# Side-chain substitutions in a minibinder against a DUF4249 family protein

An isoleucine followed directly by three glutamates marked the binding site on the target, a DUF4249 family protein from a Saprospiraceae bacterium. It placed a hydrophobic side chain beside a strongly acidic stretch, both facing a 94-residue minibinder. All structures and binding outcomes here were computed, with no affinity measurements behind them.

Target sequence: MHLSPFIFNKQCYRFIYAMLAFALISCSKKDECPPDEILGNLSLDVNSVAYLPYNNIRFLEFVDAGAQNTATLYDPQSLIRDTSRTIVENICIEEEMRADRYYLAEHLTINYYDLDTSRKLRIIGNIGIVEDGLAKTSEPLDPVLYDELKLTVHRTNPSVSGAVASISFVASNRGNTARFSDTLLSKQNRYLLIPSVQINDSVYSDVYEYRNRDSIYFYFKPSVGIVAFRTIDNKWWNLHKKY

Starting binder sequence: MLEEFVKLLEKGASFILKDVESGAEYEFDGEDVEVEVLIKRKKYFIVEFEVDDNIYFFKVYETSKGEFYAILQRSFFNSLNLEEGAMYKITIVD

This is the structural model for those sequences.
């Protein structure tokens, strides 16, 4: 009637169901990677945080030549502190599954949107801790790490070709410069610290210039942030006010 | 098989990246992408893809079923908004 091959009491069913439940968890093994492995926690170097100086700043106002027009960008959350994964090893891939060994790392983010919905300028920034995976001495328990600032500027509606300019900047080498790969060192050449530049009516000193081939798209300065950027119509905008 | 797969990419084969979590597909014309193998290891190759001014480093793997996947390890310039750490199924087209 109810019992299949077992003429046993209800305790047999309990054991069988418990074993089946555990077996179902284990039986996922046929296509399953093992669980991820958390190796530890990482904190940003204190000097890196200064590269995203947007704490409690919800508005960025930029002005064009002669302050004829204003572009105001808004981030209701200002600077967000959260946690990200610094993956240092991929230990399994099976179909669409994977397993990683990683560190839980401090991560900072900004995301400013243009109040002008037709123009759609945007400034996105984050600082995280990343591995130079091309470094020969990097290994999961002693990875070659650095603190990375990423800055992205949408110079107009991002659906327009060439609208997005993004850089990766080494905010802190974390004492690992001697271990950096040649590739990482060569890629740092796409931004240049310059002693002086005039944009519209403003002169800036000791600013980083982001260039892409022969084009220059924005400038940033540690402790200040993005000080000027160029929209796709080749107009330059200067940081006027942060609040 | 992984080496042969990546050699086709280096020679300019067109390909699709399909984000395994979102299902989003990104198609690349091989004429627009420069591909270079940077490191060969037993389980994976580290491969540089350059598209315009975007530079991506992928860990490219072959699974036991002969499928190929790419994990975006690092992007230095990323106007295409590919997500670091994301896994893509990579398929050569035509």
């Amino acid at each position: 009637m109810h019992l299949s091959p077992f003429i046993f009491n209800k305790q047999c069913y309990r054991f069988i169901y418990a074993m089946l439940a555990f077996a179902l968890i284990s039986c996922s093994k046929k296509d399953e990677c093992p669980p991820d492995e958390i190796l530890g926690n990482l904190s940003l170097d204190v000097n890196s945080v200064a590269y995203l100086p947007y704490n409690n700043i919800r508005f960025l106002e930029f002005v064009d030549a002669g302050a004829q027009n204003t572009a105001t960008l808004y981030d209701p959350q200002s600077l967000i502190r959260d946690t990200s994964r610094t993956i240092v090893e991929n230990i399994c891939i099976e179909e669409e599954m994977r397993a990683d060994r990683y560190y839980l790392a401090e991560h900072l983010t900004i995301n400013y949107y243009d109040l002008d919905t037709s123009r759609k300028l945007r400034i996105i920034g984050n600082i995280g801790i990343v591995e130079d995976g091309l470094a020969k001495t990097s290994e999961p328990l002693d990875p070659v790490l650095y603190d990375e600032l990423k800055l992205t500027v949408h110079r107009t509606n991002p659906s327009v070709s060439g609208a997005v300019a993004s850089i990766s900047f080494v905010a802190s080498n974390r004492g690992n410069t001697a271990r950096f790969s040649d590739t990482l060192l060569s890629k740092q050449n796409r931004y240049l610290l310059i002693p002086s530049v005039q944009i519209n009516d403003s002169v800036y000193s000791d600013v980083y210039e982001y260039r892409n081939r022969d084009s220059i798209y924005f400038y940033f300065k540690p402790s200040v942030g993005i000080v000027a950027f160029r929209t796709i119509d080749n107009k330059w905008w200067n940081l006027h006010k942060k609040y | 098989m992984l080496e042969e797969f990546v050699k086709l990419l280096e020679k300019g084969a067109s390909f699709i990246l399909k984000d395994v979590e979102s299902g989003a597909e990104y198609e690349f014309d091989g004429e627009d992408v420069e591909v270079e193998v940077l490191i060969k290891r037993k389980k994976y190759f580290i491969v540089e893809f350059e598209v315009d001014d975007n530079i991506y480093f992928f860990k490219v793997y072959e699974t036991s079923k002969g499928e190929f996947y790419a994990i975006l390890q690092r992007s230095f310039f990323n106007s295409l908004n590919l997500e670091e750490g994301a896994m893509y199924k990579i398929t050569i087209v035509d």

In the starting model, binder Y61, Y69, I71 and M87 gathered around that isoleucine, target I93. Binder I46 and F57 lay against target loop residue L134, while binder F76 and F77 reached the helical region containing target K187 and R190. Each variant was made from, and compared with, the best design up to that point, called the parent sequence.

## Y61E + S75L

After Y61E + S75L, the binder was predicted to hold the target far more loosely than the parent sequence did. Binder Y61, on strand 5, had hydrogen-bonded to target N90 and rested against I93, while binder S75 had hydrogen-bonded to target K150. The variant could not be placed reliably. A carboxylate beside the isoleucine was plausibly costly, although leucine also removed a hydrogen-bonding hydroxyl.

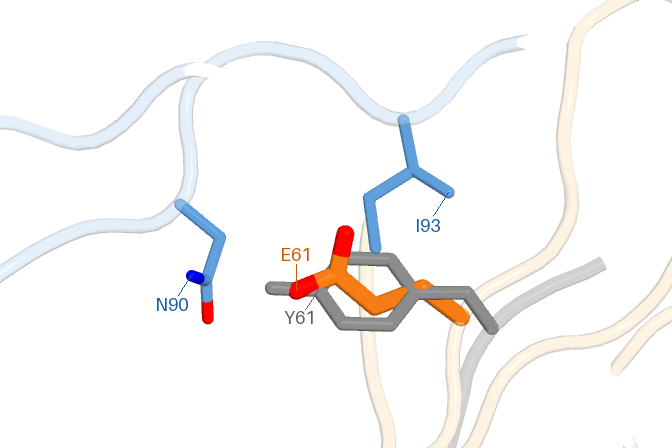
Y61E beside target N90 and I93, with the old side chain gray, the new one orange and target residues blue. Throughout, dashed lines are the polar contacts of just the one model drawn; the discussion ignores those that don't recur across predictions.

## Q73I + R74K + G85N + M87L

In the Q73I + R74K + G85N + M87L variant, predicted recognition of the target was better. On binder strand 6, K74 kept the salt bridge to target E148 and added hydrogen bonds to Y146 and S168. On strand 7, N85 retained a backbone hydrogen bond to target R98 and gained contact with target I87, while binder L87 kept methionine's partners. Binder I73 made no lasting contact, and S75 lost its bonds to target K150. The gains at 74 and 85 offered a likely explanation, though neither was isolated. All four substitutions were carried forward.

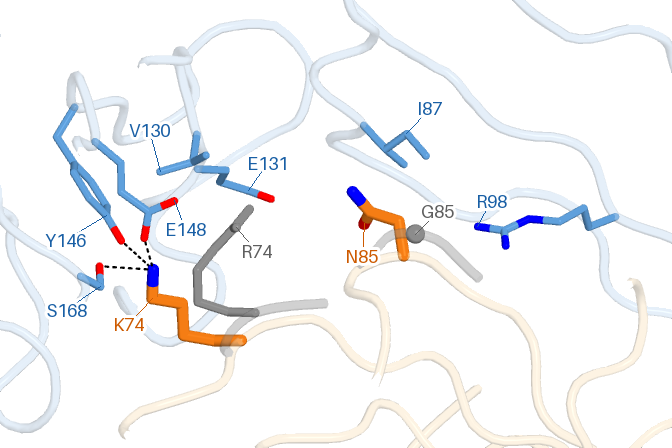
R74K and G85N with target I87, R98, Y146, E148 and S168.

## V20Y + L87W

Once V20Y + L87W was introduced, the modelled grip was looser than that of the parent sequence. Binder loop residue Y20 added a hydrogen bond to the backbone of target E96, and binder W87 extended its contacts to target M97. These additions did not explain the decline. The larger rings may have shifted the binder, whose K74 now sat near the like charge of target K150.

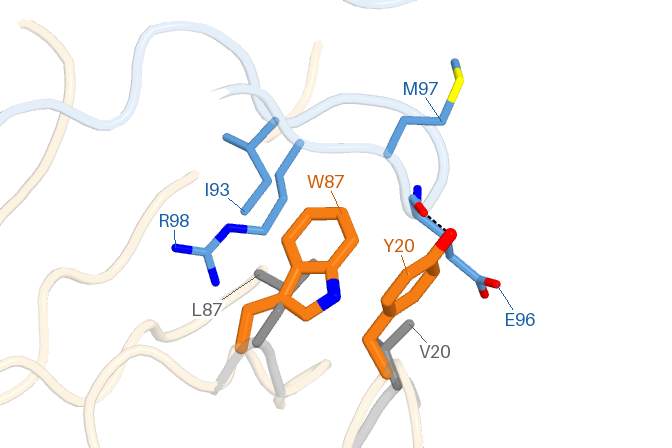
L87W and V20Y with target I93, E96, M97 and R98.

## F57S + K74P + N85D

F57S + K74P + N85D amounted to a large downgrade in predicted binding. Binder F57, on strand 5, had covered target L134 and T183, whereas serine only grazed L134. Proline gave up the lysine's bonds to target Y146, E148 and S168 and, lacking an amide hydrogen, may have disturbed strand 6. Binder D85 kept the backbone bond to target R98 but lost contact with I87.

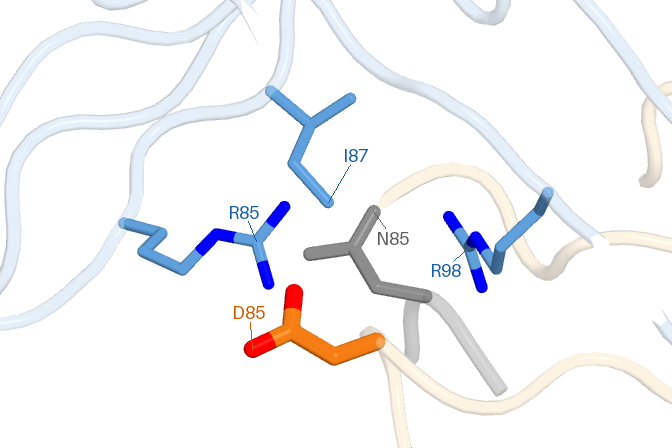
N85D with target R85, I87 and R98.

## K74R + F77L

After K74R + F77L, the computed hold on the target was weaker than the parent's. Arginine preserved the salt bridge to target E148 but not the hydrogen bonds to Y146 and S168, suggesting that lysine's compact ammonium group fitted this polar site better. Binder F77 had lain against target N212 and Y217, whereas leucine found no stable partner. Either loss could have contributed.

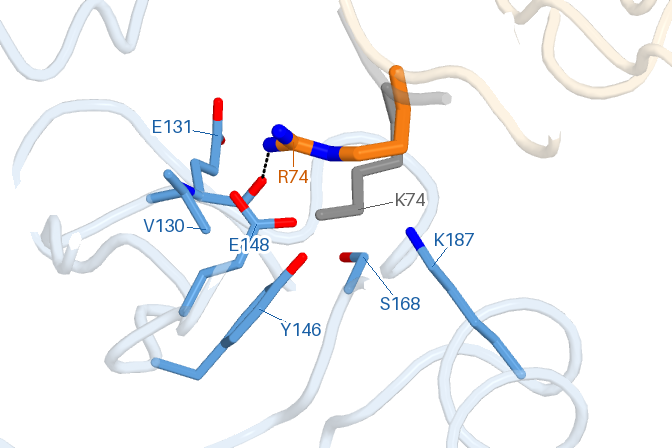
K74R with target Y146, E148, S168 and nearby residues.

## T63Q + Y69R + S75E

In the T63Q + Y69R + S75E variant, predicted recognition was much poorer, and no dependable binding geometry emerged. Binder Y69, on strand 6, had contacted target I93 and hydrogen-bonded to the E96 backbone. Binder T63 had touched target E94, while S75 had no consistent partner. Exchanging a ring for a flexible, charged chain beside the isoleucine was one possible cause.

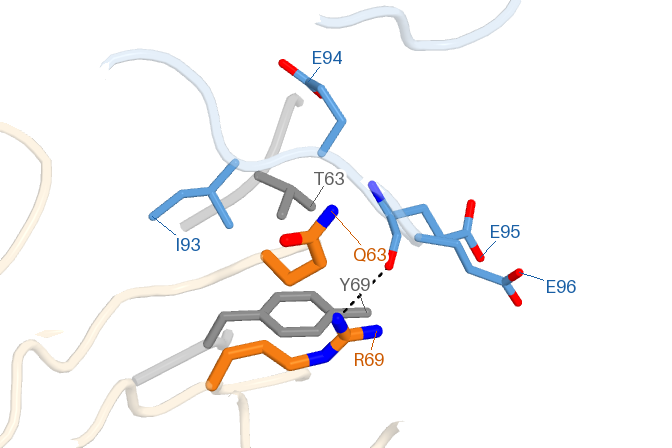
Y69R and T63Q with target I93, E94, E95 and E96.

## F57V + F77N

Once F57V + F77N was made, the binder was expected to grip more loosely than the parent sequence. Valine still reached target L134 but no longer T183. Asparagine exchanged the ring's packing against target N212 and Y217 for a hydrogen bond to Y210. That bond and a new contact between binder L38 and target L134 apparently did not repay the lost surface.

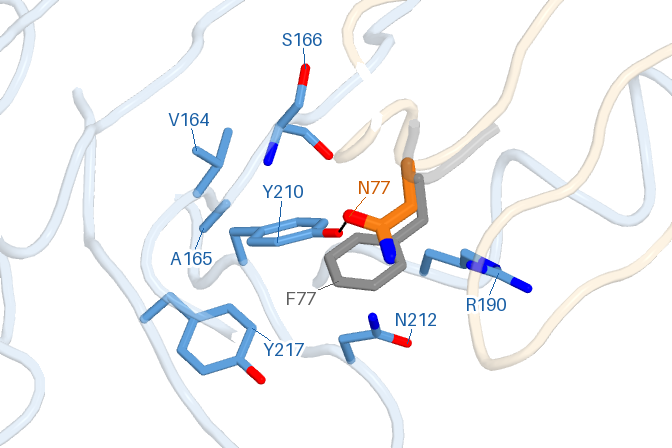
F77N with target R190, Y210, N212 and Y217.

## I46H + F76I + N85I + L87Q

I46H + F76I + N85I + L87Q was a severe setback for modelled binding. In the parent, binder I46 had met target L134, binder F76 target K187, and binder N85 and L87 the target patch of I87, I93 and R98. The variant's placement was too uncertain to assign new contacts. Polar groups at 46 and 87 may have been poor partners for the target's aliphatic side chains.

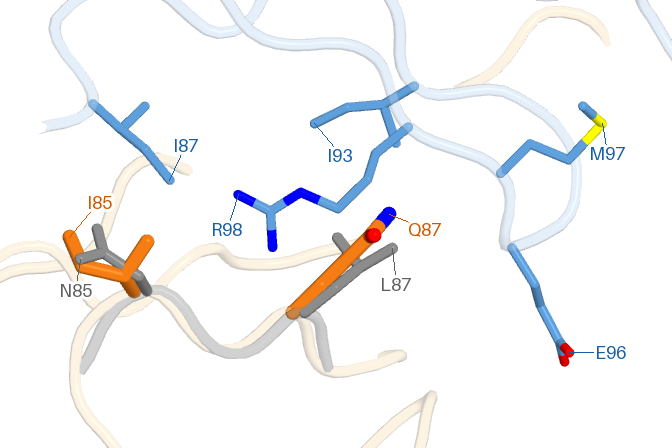
L87Q and N85I, with the variant laid onto the parent's pose, near target I87, I93 and R98.

## K65P + E84Q + L87K

After K65P + E84Q + L87K, the predicted hold was far weaker than the parent's, with no well-defined complex. Binder loop residues K65 and E84 had formed salt bridges to target E95 and K150, respectively, which their neutral replacements could not make. Lysine at 87 also put a charge where leucine had covered target I93. These possible costs could not be separated.

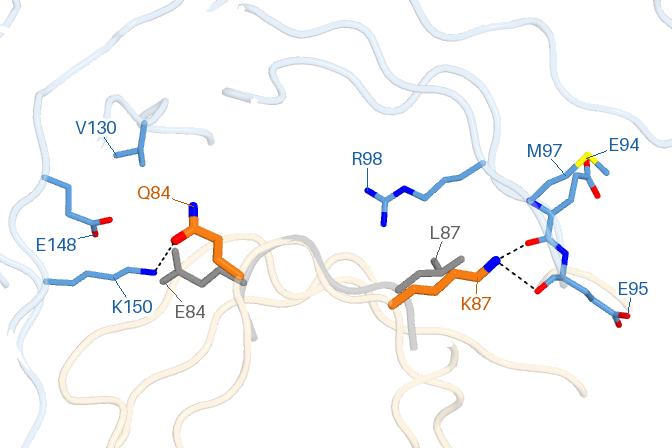
L87K and E84Q with target E95, R98, E148 and K150.

## D32L + I46P + F77E + S79P

In the D32L + I46P + F77E + S79P variant, computed recognition was far poorer. Proline at 46 lost contact with target L134, as did binder I39, consistent with a distortion spreading from strand 4. Binder E77 only brushed target N212, and loop residues L32 and P79 had no persistent partners. Farther away, binder I71 left target I93 and binder K74 lost its bond to target S168.

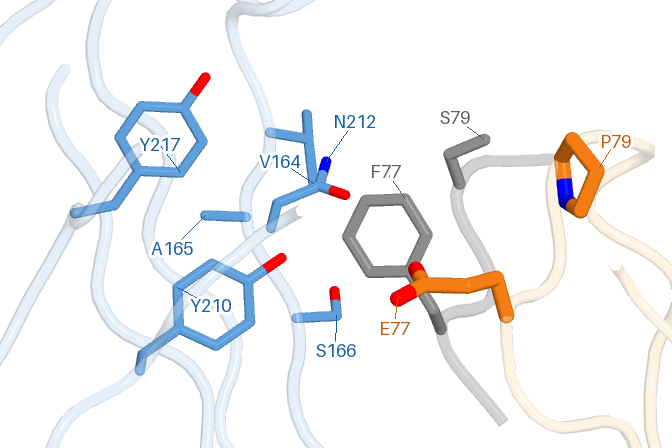
F77E and S79P with target V164, Y210, N212 and Y217.

## K18R + Y61F + I71V

Once K18R + Y61F + I71V was in place, the binder was predicted to grip more tightly than the parent sequence. R18, on binder strand 1, formed a salt bridge to target E96 that lysine had not made. Binder F61 stayed against target N90 and I93 without tyrosine's hydrogen bond, suggesting that the hydroxyl was dispensable. The shorter V71 only skimmed that patch. The new salt bridge was a plausible but unisolated source of the gain, and all three substitutions were retained.

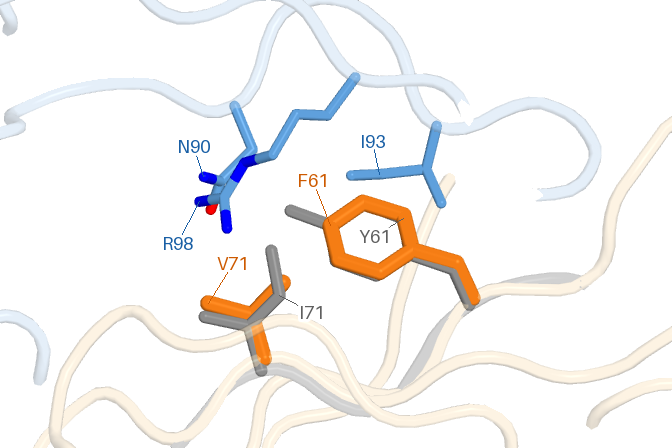
Y61F and I71V with target N90, I93 and R98.

## F57L + V71I + F76M

F57L + V71I + F76M represented a large downgrade in computed binding. Binder L57 lost hold of target L134 and T183. Binder M76 left target L184 and K187 and made only glancing contact with S166 and Y210. Binder I71 regained packing against target N90, but this apparently could not offset withdrawal from the target's loop and helix.

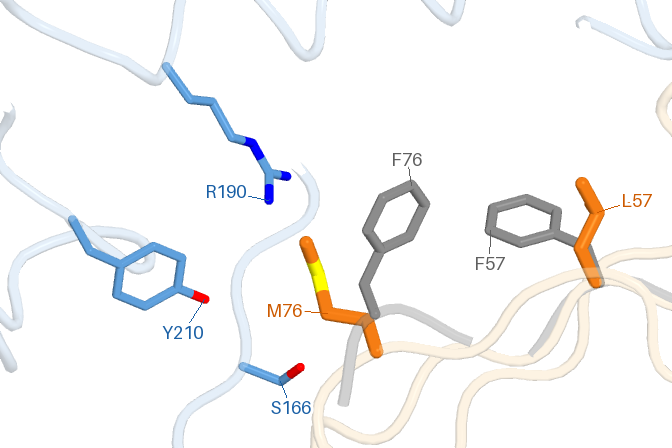
F76M and F57L, with the old binder laid onto the new pose, near target S166, R190 and Y210.

## F57L + L87M

After F57L + L87M, the binder was modelled as holding on more loosely than the parent. Binder M87 kept leucine's partners and added target E96, while binder K74 lost its bond to target S168. Binder L57 contacted target L134 but not T183, as valine had earlier, suggesting that phenylalanine was better able to span both.

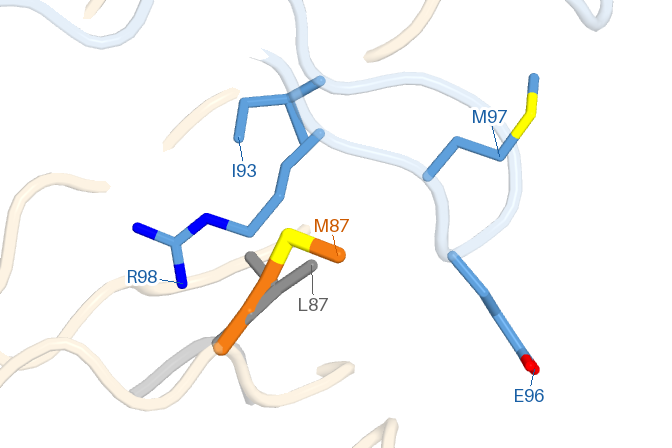
L87M with target I93, E96, M97 and R98.

## E67S + S75A

In the E67S + S75A variant, predicted recognition improved. Binder E67, on strand 6, had placed its negative charge near target E95. Serine hydrogen-bonded to that glutamate instead, and binder T63 gained a bond to it too. Position 75 had no regular target contact before or after, so relief of repulsion was the likelier explanation, although it was not tested alone. Both substitutions entered the parent sequence.

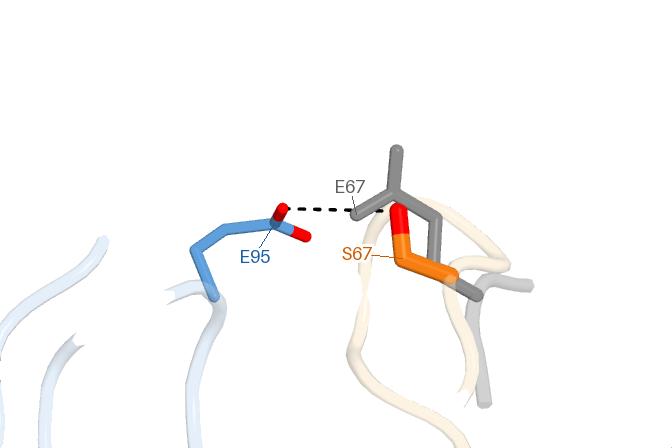
E67S with target E95.

## M1G + D53E + F76I + F77E

Once M1G + D53E + F76I + F77E was made, the expected grip was about as tight as the parent's. Binder I76 kept contact with target K187 but lost T183 and L184, and binder K74 lost its bond to target S168. In possible compensation, binder E77 formed a salt bridge to target R190, and binder E53 added packing to its bridge with target R213. Position 1 stayed out of contact. The substitutions were not carried forward.

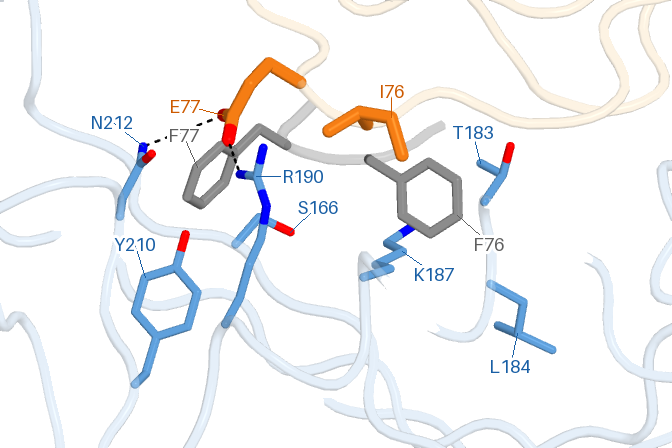
F77E and F76I with target T183, L184, K187 and R190.

## K59S + T63K + F76D + L87Y

K59S + T63K + F76D + L87Y counted as a major loss in predicted binding. Binder K59 and T63 had hydrogen-bonded to target N90 and E95, respectively. Binder F76 had lain along the target helix, and L87 against target I93 and R98. No trustworthy arrangement was obtained, leaving the cause open, but lost hydrogen bonds, charge at 76 and bulk at 87 were all candidates.

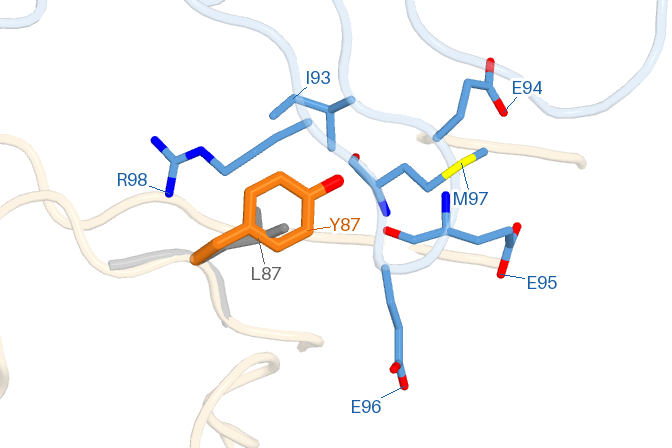
L87Y, with the variant laid onto the parent's pose, beside target I93 through R98.

## The resulting design and the target's preferences

The best design was the E67S + S75A variant, which carried K18R + Y61F + E67S + I71V + Q73I + R74K + S75A + G85N + M87L relative to the start. It was predicted to bind far better than the starting design, through a confidently modelled interface.

Final binder sequence: MLEEFVKLLEKGASFILRDVESGAEYEFDGEDVEVEVLIKRKKYFIVEFEVDDNIYFFKVFETSKGSFYAVLIKAFFNSLNLEENALYKITIVD

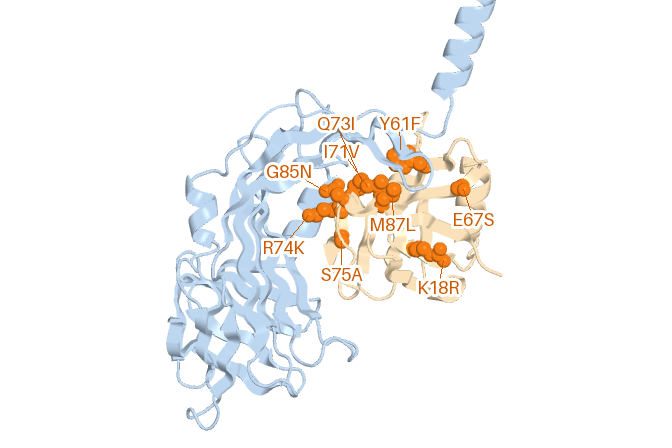
The whole final complex, with the target pale blue, the binder pale orange and side chains that differ from the start as orange spheres.

Because substitutions came in groups, preferences at single positions remained inferences. Around target I93, the predictions favored aromatic rings at binder 61 and 69 and leucine at 87. Target L134 was best served by isoleucine at binder 46 and phenylalanine at 57. Phenylalanines at binder 76 and 77 suited the helical region, although isoleucine and glutamate were tolerated in a variant that paired the glutamate with target R190.

Among polar contacts, the predictions favored binder K74 for target Y146, E148 and S168, and binder N85 for target I87 and R98. The target's acidic E94–E96 stretch suited binder R18 and K65 and small hydroxyl side chains at 63, 64 and 67. The predictions disfavored prolines in the binder's contact strands, smaller residues at 57, polar or bulky aromatic residues at 87, charges in place of the rings around target I93, and an acidic side chain facing target E95.